# Fitting a minibinder to the loops of TsaE

The surface this binder covers on TsaE, a bacterial protein of tRNA threonylcarbamoyladenosine biosynthesis, is made mostly of loops. They present a mixture of aromatic rings, a leucine and charged side chains, with short pieces of helix and strand at the edges. The binder has 93 residues and meets this surface mainly through its second helix and the loop after its third.

Target sequence: MEAFLKNFKMIKKTESGSPVQTAEFAGKTAAGFSKGSVIAFCGELGAGKTHFIKGMAAFFGIDEEDVISPTFGIVKEYTGGKTDIYHFDFYRIEAGDELEKIGFRDYISDEEAITAVEWPERAPEFFDIYTAVVVLKHKSEDSRIIEVYERV

Starting binder: MSFEEEFKELKKFTEDVLSKINESSMRGRDQKEALKDRFDEFEKEFKKAIKNGDSEEKIEKIFKQFEKDGDLQDKDTENGKIIEELYNYLKNR

Computed backbone of the complex, before any changes:
């Protein structure tokens, strides 16, 4: 984590006590993301990564009910809003060339969309392409810390 | 047992596990939601493989890929221990 974040600067931090608060913070954060952003999402299962992505999607006018981690499909595309979102889940990546076969580099080069990546640590060869990192950690059973970093 | 029968029993077991998850905290509710979402995606993938007439080897791979989600669980929590029952069931099927 520290090595991954060394070229990033924390720009926002909050404590969230609910999925609603997580989504609200995500919407405020999304206002600062440019088209073409590639955002890494770090945190354990159930830490709120998908709730954050739902809030970000809602800010861009995408139905948050459509937002679910793509797991087996590796990627989902959400369209029809102000900005398209490409949502990746790298957890099941077994070989480095799987991302090349599905065209991951084409997705992240789309300057009119935003790419969100869960489990970025599964493909460390791509650590240099992220423009922002969102880190979610449980603080207690009813609270989480959310940190937002941008590449310096 | 056919893969369809195995899936039916696994779905039943998963529903039982989901019902036992303690939802009194945000973390517990998030753990339940995460398991349900990942099982729903596994179910979609399994049903697609059956519809396409995919090989036994390919269908077995789908089951093993879902089984690996057990590595995501925080086994030190009450709910993590409950969820581990599902992944132990998968290992022993």
């Amino acid at each position: 984590m520290e090595a991954f974040l060394k070229n990033f600067k924390m720009i926002k931090k909050t404590e969230s006590g609910s999925p609603v608060q997580t989504a609200e913070f995500a919407g405020k954060t999304a206002a600062g993301f440019s088209k073409g952003s590639v955002i890494a999402f770090c945190g354990e299962l159930g830490a709120g990564k998908t709730h954050f992505i739902k809030g970000m999607a809602a800010f861009f006018g995408i139905d948050e009910e459509d937002v679910i981690s793509p797991t087996f499909g590796i990627v989902k595309e959400y369209t029809g809003g102000k900005t398209d979102i490409y949502h990746f889940d790298f957890y099941r990546i077994e070989a480095g060339d799987e991302l090349e076969k599905i065209g991951f580099r084409d997705y992240i080069s789309d300057e009119e969309a935003i790419t969100a990546v869960e489990w970025p640590e599964r493909a460390p060869e791509f650590f240099d392409i992220y423009t922002a990192v969102v880190v979610l950690k449980h603080k207690s059973e009813d609270s989480r810390i959310i940190e937002v970093y941008e590449r310096v | 047992m056919s893969f369809e029968e195995e899936f039916k029993e696994l779905k039943k077991f998963t529903e039982d596990v989901l019902s036992k998850i303690n939802e009194s905290s945000m973390r517990g509710r998030d753990q339940k939601e995460a398991l349900k979402d990942r099982f729903d995606e596994f179910e979609k993938e399994f049903k697609k493989a059956i519809k396409n007439g995919d090989s036994e080897e390919k269908i077995e791979k789908i089951f093993k890929q879902f089984e690996k989600d057990g590595d995501l669980q925080d086994k030190d929590t009450e709910n993590g221990k409950i969820i581990e029952e599902l992944y132990n069931y998968l290992k022993n099927r």

All structures and binding effects described here come from computation, and none from measurement. Each design makes one substitution in the baseline, meaning the best binder up to that point.

## 1. E45→L

With E45→L, in the binder's second helix, predicted binding is sharply reduced. The glutamate lies against the target's F72, and leucine keeps that contact, but the binder's I62 loses its own contact with the ring. Leucine seems a natural partner for phenylalanine, yet its branched shape may disturb how the binder gathers around it. The starting design remains the baseline.

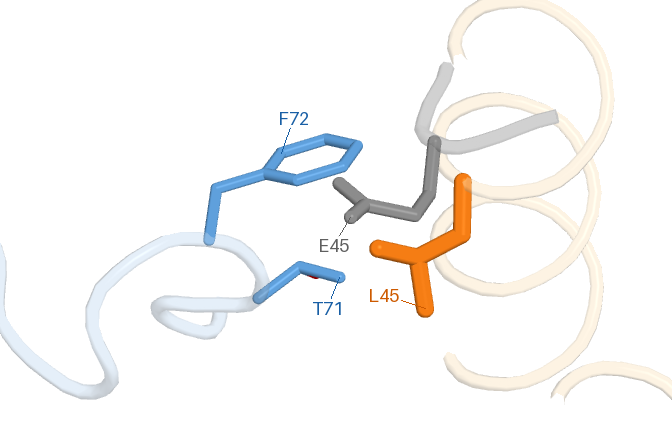
E45→L near the target's T71 and F72, with the old side chain in gray, the new one in orange and target residues in blue. Here and below, any dashes link polar atoms that lie close in one sampled model; a bond that most other predictions lack is treated as absent in the text.

## 2. E45→M

Predicted affinity falls with E45→M, though less steeply than with leucine. Methionine rests on the target's F72 just as glutamate does, so the contacts do not explain the loss. Its flexible, unbranched chain may be a closer imitation of glutamate, but it lacks the charge. E45 stays.

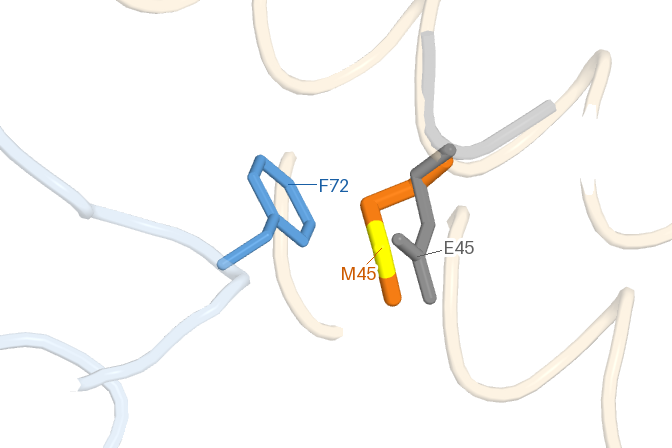
E45→M beside the target's F72.

## 3. R27→F

R27→F, near the start of the second helix, brings a large drop in predicted affinity. The arginine forms salt bridges with the target's E44 and E141, leans against H138 and E141, and shares a backbone hydrogen bond with E141. The phenylalanine variant cannot be placed reliably on the target. A neutral ring has no charge to offer the two carboxylates, which is the likely problem, and R27 is kept.

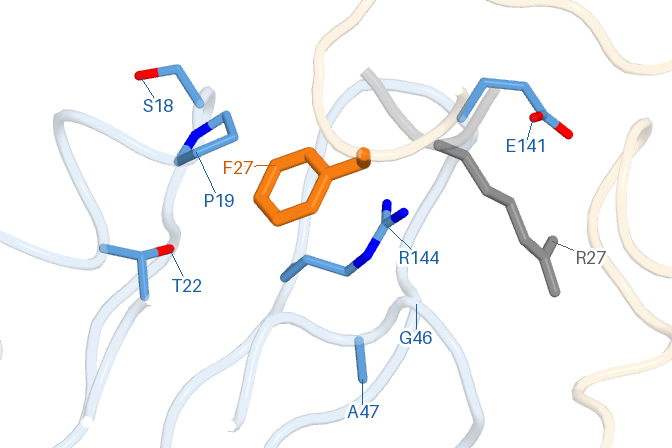
R27→F with nearby target residues, including P19, G46, E141 and R144.

## 4. D37→E

D37→E leaves predicted binding essentially unchanged. The aspartate, in the second helix, touches the target's I68, while the longer glutamate finds no consistent partner. An acid against a hydrocarbon side chain probably contributes little to begin with. With nothing gained, the baseline keeps D37.

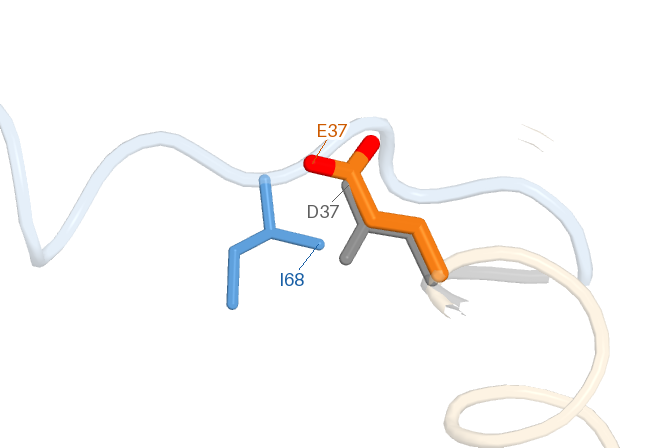
D37→E near the target's I68.

## 5. F66→Y

Predicted binding is improved by F66→Y, in the loop after the binder's third helix. Both rings only graze the target's F72 and R92. Elsewhere, the binder's K68 no longer sits close to the target's R122, separating two positive charges. That relief may help, and the added hydroxyl may suit a partly exposed site, but no new direct contact accounts for the gain. The Y66 design becomes the baseline.

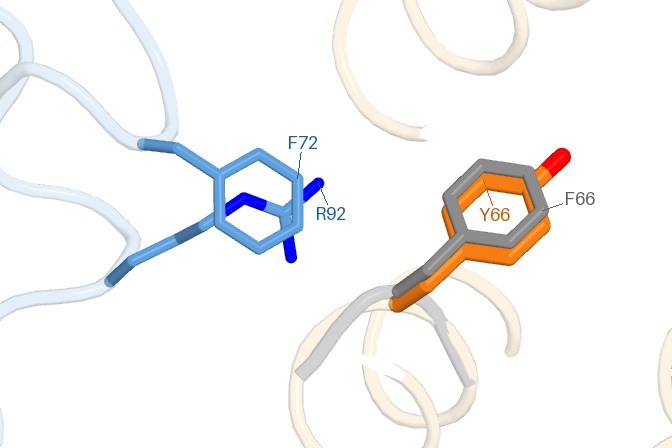
F66→Y near the target's F72 and R92.

## 6. R38→K

R38→K preserves the charge at this second-helix position, yet predicted affinity falls a long way. The arginine lies against the target's L45, close to the like charge of R92. Lysine instead makes a hydrogen bond to the target's T71 and a salt bridge with D89. The binder's E41 and Q65 gain contacts with the target's F72 and R92 respectively, while D37 leaves I68.

These new polar bonds may not make up for arginine's broad, flat end against the leucine. R38 is retained.

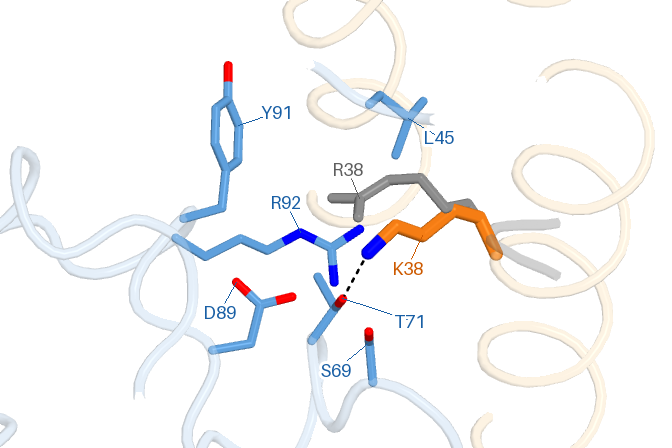
R38→K among the target's L45, T71, D89, Y91 and R92.

## 7. E41→L

With E41→L, one helical turn further along, predicted binding is greatly reduced. In the baseline, this glutamate forms a salt bridge with the target's K76. Leucine can neither pair with a charge nor accept a hydrogen bond, and the variant has no dependable modelled position on the target. The site appears to need polar chemistry, so E41 stays.

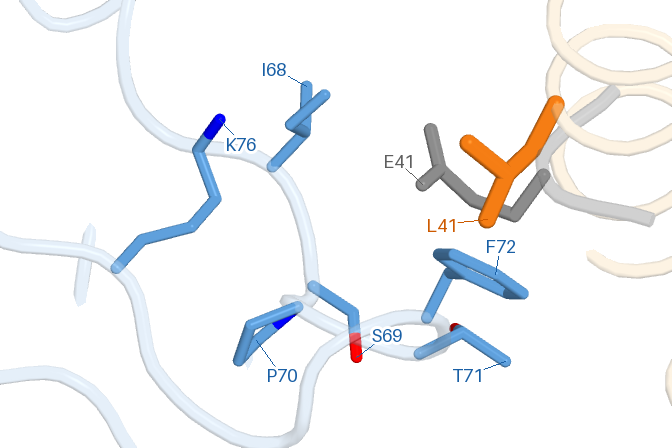
E41→L beside the target's I68 to F72 stretch and K76.

## 8. E45→I

Predicted affinity falls steeply with E45→I. Where glutamate rests against the target's F72, isoleucine leaves the whole binding arrangement uncertain. Its branch next to the backbone is less comfortable in a helix and may add to the cost.

Three hydrophobic replacements have now lost to glutamate, the two branched ones by the most. This suggests that both a slender shape and a polar tip matter, and the baseline keeps E45.

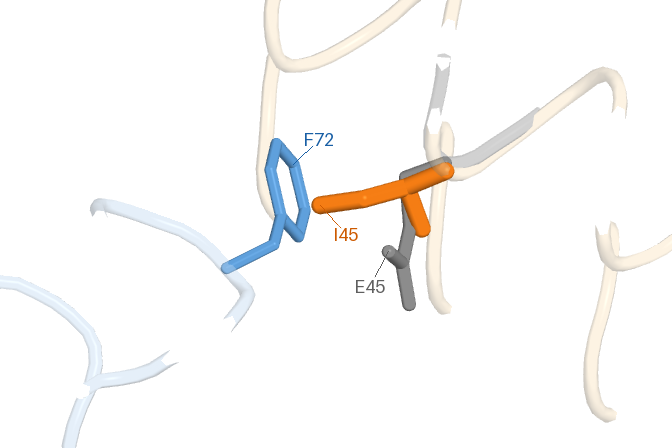
E45→I near the target's F72, with the variant laid onto the earlier design's pose.

## 9. R27→E

R27→E reverses a charge, and predicted binding is heavily reduced. Glutamate still touches the target's H138 and E141 and keeps the backbone hydrogen bond, but both salt bridges vanish and its negative charge now sits near that of E141. The binder's S25 loses its hydrogen bond to E141 and Q65 leaves the target's F72, although R38 gains a contact with T71.

Together with the phenylalanine result, this points to positive charge as the main thing R27 supplies. The arginine remains.

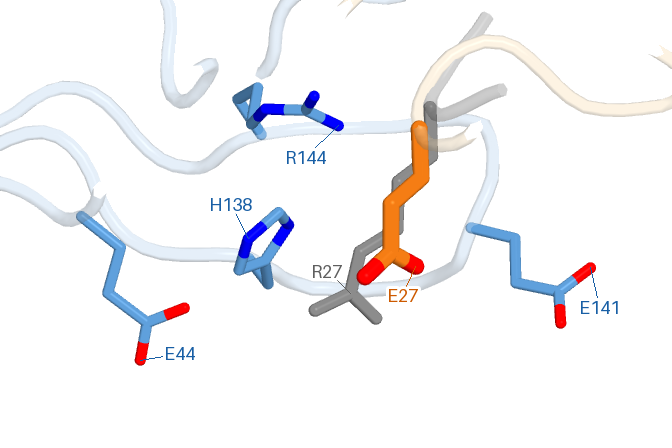
R27→E among the target's E44, H138, E141 and R144.

## 10. M26→L

Swapping in leucine with M26→L lowers predicted affinity. At the start of the second helix, methionine nestles between two target segments, G17 to P19 and D142 to R144. Leucine keeps most of those contacts and the backbone hydrogen bonds to E141 and D142, but misses S143. Further away, the binder's D37 loses the target's I68, and E41 loses its salt bridge with K76.

The longer, more pliable methionine probably fits this niche better, and it is kept.

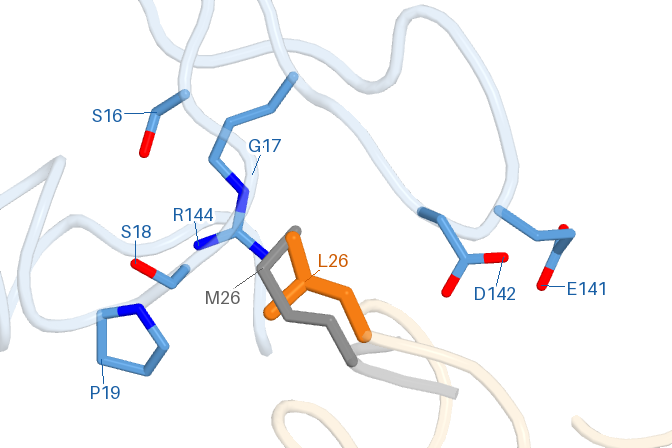
M26→L between the target's S16 to P19 segment and E141, D142 and R144.

## 11. E41→K

Predicted binding is strongly reduced by E41→K. The substitution puts a positive charge where glutamate pairs with the target's K76, and no trustworthy complex emerges. Repulsion between the lysines is plausible, but since neutral leucine also fares badly, losing the carboxylate may be explanation enough. The baseline holds.

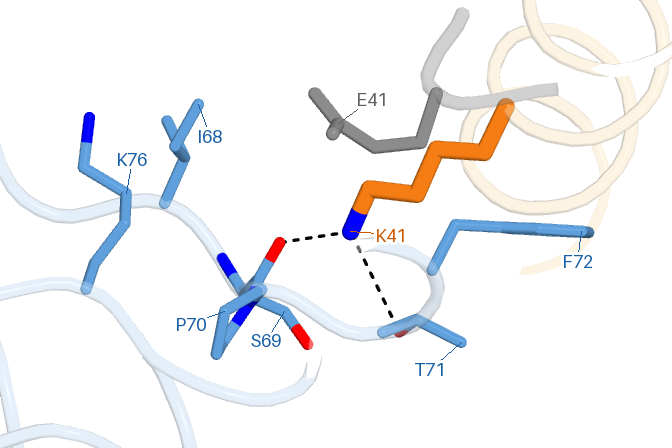
E41→K near the target's P70, T71, F72 and K76.

## 12. D69→Y

D69→Y, in the loop after the third helix, causes a large fall in predicted affinity. The aspartate forms a salt bridge with the target's R92, whereas tyrosine lies against T71. The binder's E41 gives up the target's K76 to touch F72 and hydrogen bond with the backbone of T71 and F72, and the binder's R38 is no longer close to R92.

The added contacts apparently do not offset the two lost charge pairs. D69 stays.

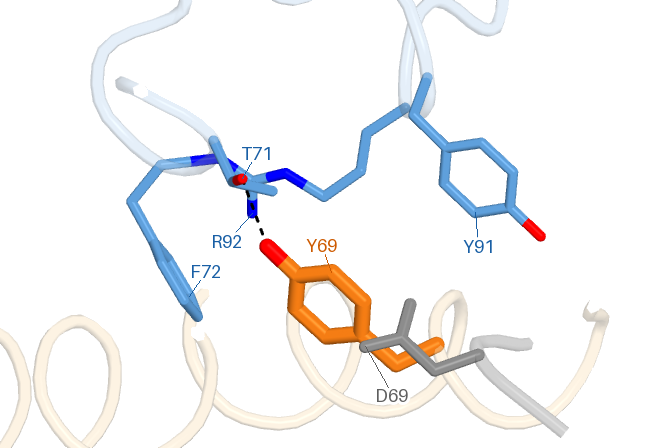
D69→Y near the target's T71, F72, Y91 and R92.

## 13. R38→E

Predicted affinity falls with R38→E, though by less than with lysine. Glutamate touches the target's T71 and turns the like-charge encounter with R92 into a salt bridge, but gives up L45. The binder's L35 picks up that leucine, and E41 trades the target's K76 for P70 and the backbone of T71. The binder's D37 and E45 lose I68 and F72 respectively.

Fixing one unfavorable charge pair thus comes with changes across the interface. Neither replacement reproduces arginine's size and reach, which may be why both lose, and R38 is kept.

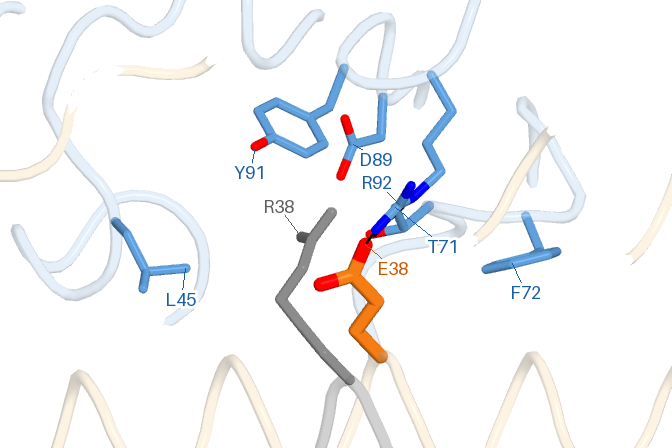
R38→E surrounded by the target's L45, T71, F72, D89, Y91 and R92.

## 14. D69→M

With D69→M, predicted binding is again much reduced. Methionine touches the target's Y91 in place of the salt bridge with R92. As with tyrosine, the binder's E41 leaves the target's K76 for F72, and R38 is no longer near R92. The binder's Q65 gains a contact with R92, while D37 loses I68.

Two different neutral side chains give a similar result, suggesting that a small acid suits this loop. The aspartate is retained.

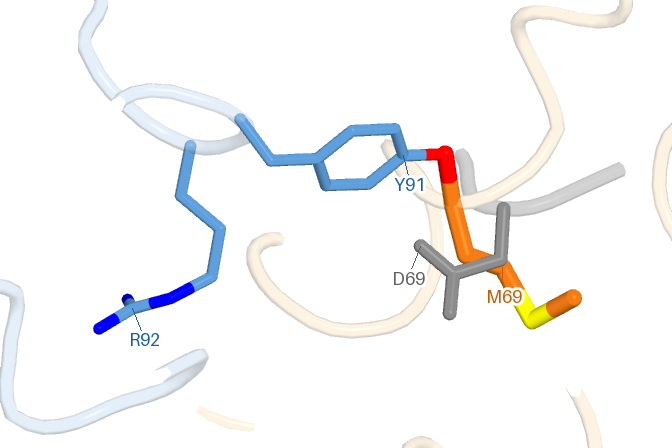
D69→M beside the target's Y91 and R92.

## 15. Q65→P

Predicted affinity rises with Q65→P, just after the third helix. The glutamine touches the target's F72 and makes a backbone hydrogen bond to R92, while proline has no persistent target contact. Other binder residues rearrange. R38 shifts from the target's L45 to Y91 and away from the like charge of R92, L35 meets L45, and E41 hydrogen bonds to the backbone of T71. D37 loses its contact with the target's I68.

Proline restricts the backbone, so it may help indirectly by holding the loop in a favorable shape. This design, carrying P65 and Y66, becomes the baseline.

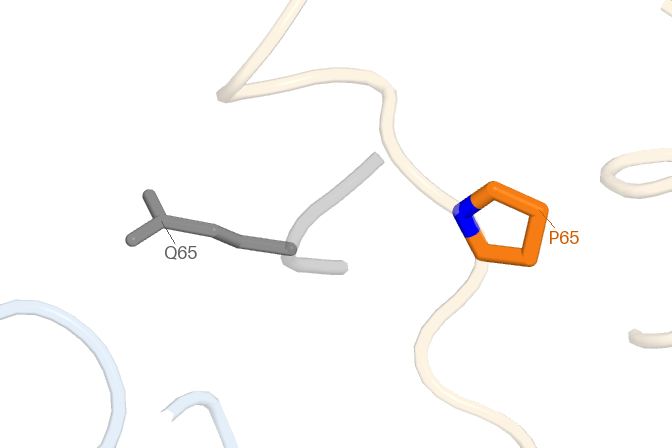
Q65→P with the old binder laid onto the new pose and no target residue close enough to be drawn.

## 16. R29→Q

R29→Q, in the second helix, sharply lowers predicted affinity. The arginine only brushes the target's D142, and glutamine makes no lasting contact. The losses appear elsewhere: the binder's L35 leaves the target's L45, K68 leaves R122, and D71 loses its backbone hydrogen bond with L45. The arginine may provide longer-range attraction or support the binder's own shape, but its slight contact does not explain so large an effect. R29 stays.

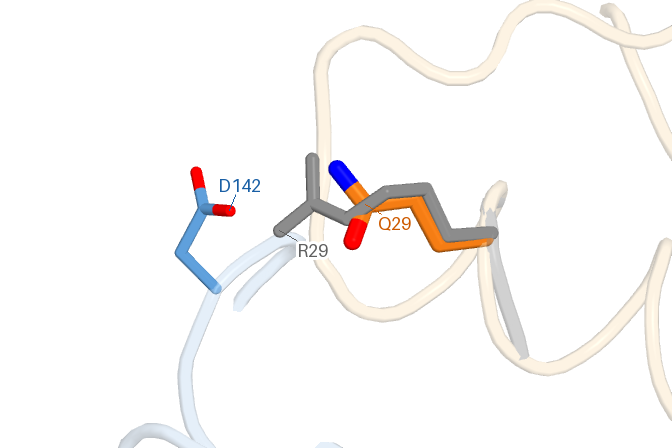
R29→Q near the target's D142.

## The best design

The best binder is design 15, which combines F66→Y and Q65→P. Its predicted binding is improved over the start, and its interface is modelled with confidence.

Final binder: MSFEEEFKELKKFTEDVLSKINESSMRGRDQKEALKDRFDEFEKEFKKAIKNGDSEEKIEKIFKPYEKDGDLQDKDTENGKIIEELYNYLKNR

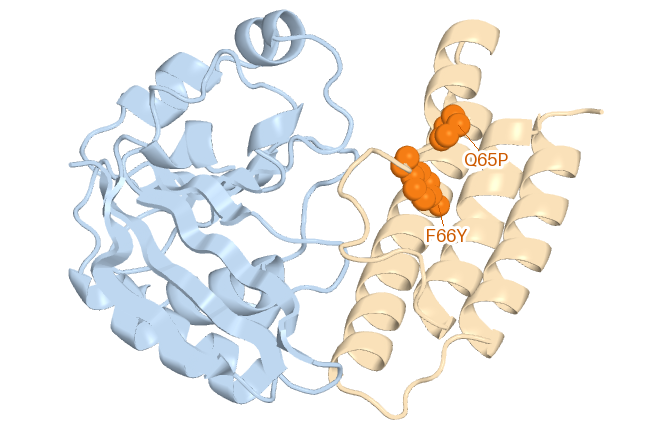
The whole final complex, with the target in pale blue, the binder in pale orange and the side chains that differ from the start as orange spheres.

## What TsaE wants from a binder

At one end of the interface, the predictions favor a flexible methionine at binder position 26, between the target's G17 to P19 and D142 to R144 segments, and an arginine at 27 to bridge the target's E44 and E141. The binder's R29 is worth keeping despite its slight contact. D30 also pairs with the target's R144, though that position is untested.

In the middle, the target's L45 is covered by the binder's A34, L35 and I83, and its Y91 by R38, K68 and D71. Arginine is preferred at 38 over both lysine and glutamate. The target's F72 is surrounded by the binder's E41, F42, E45 and I62, and the predictions favor glutamate at both 41 and 45. In the final model, E41 hydrogen bonds to the target's backbone from T71 to G73.

In the binder's loop, the favored pair is proline at 65 and tyrosine at 66, whose backbone now bonds to the target's Y91. Aspartate is preferred at 69, although those comparisons predate the proline and its salt bridge is absent from the final model.

The predictions argue against replacing the charged residues at 27, 41, 45 and 69 with hydrophobic ones, even beside an aromatic ring, and against reversing the charges at 27, 38 and 41. They favor keeping this polar network and refining the loop beside it.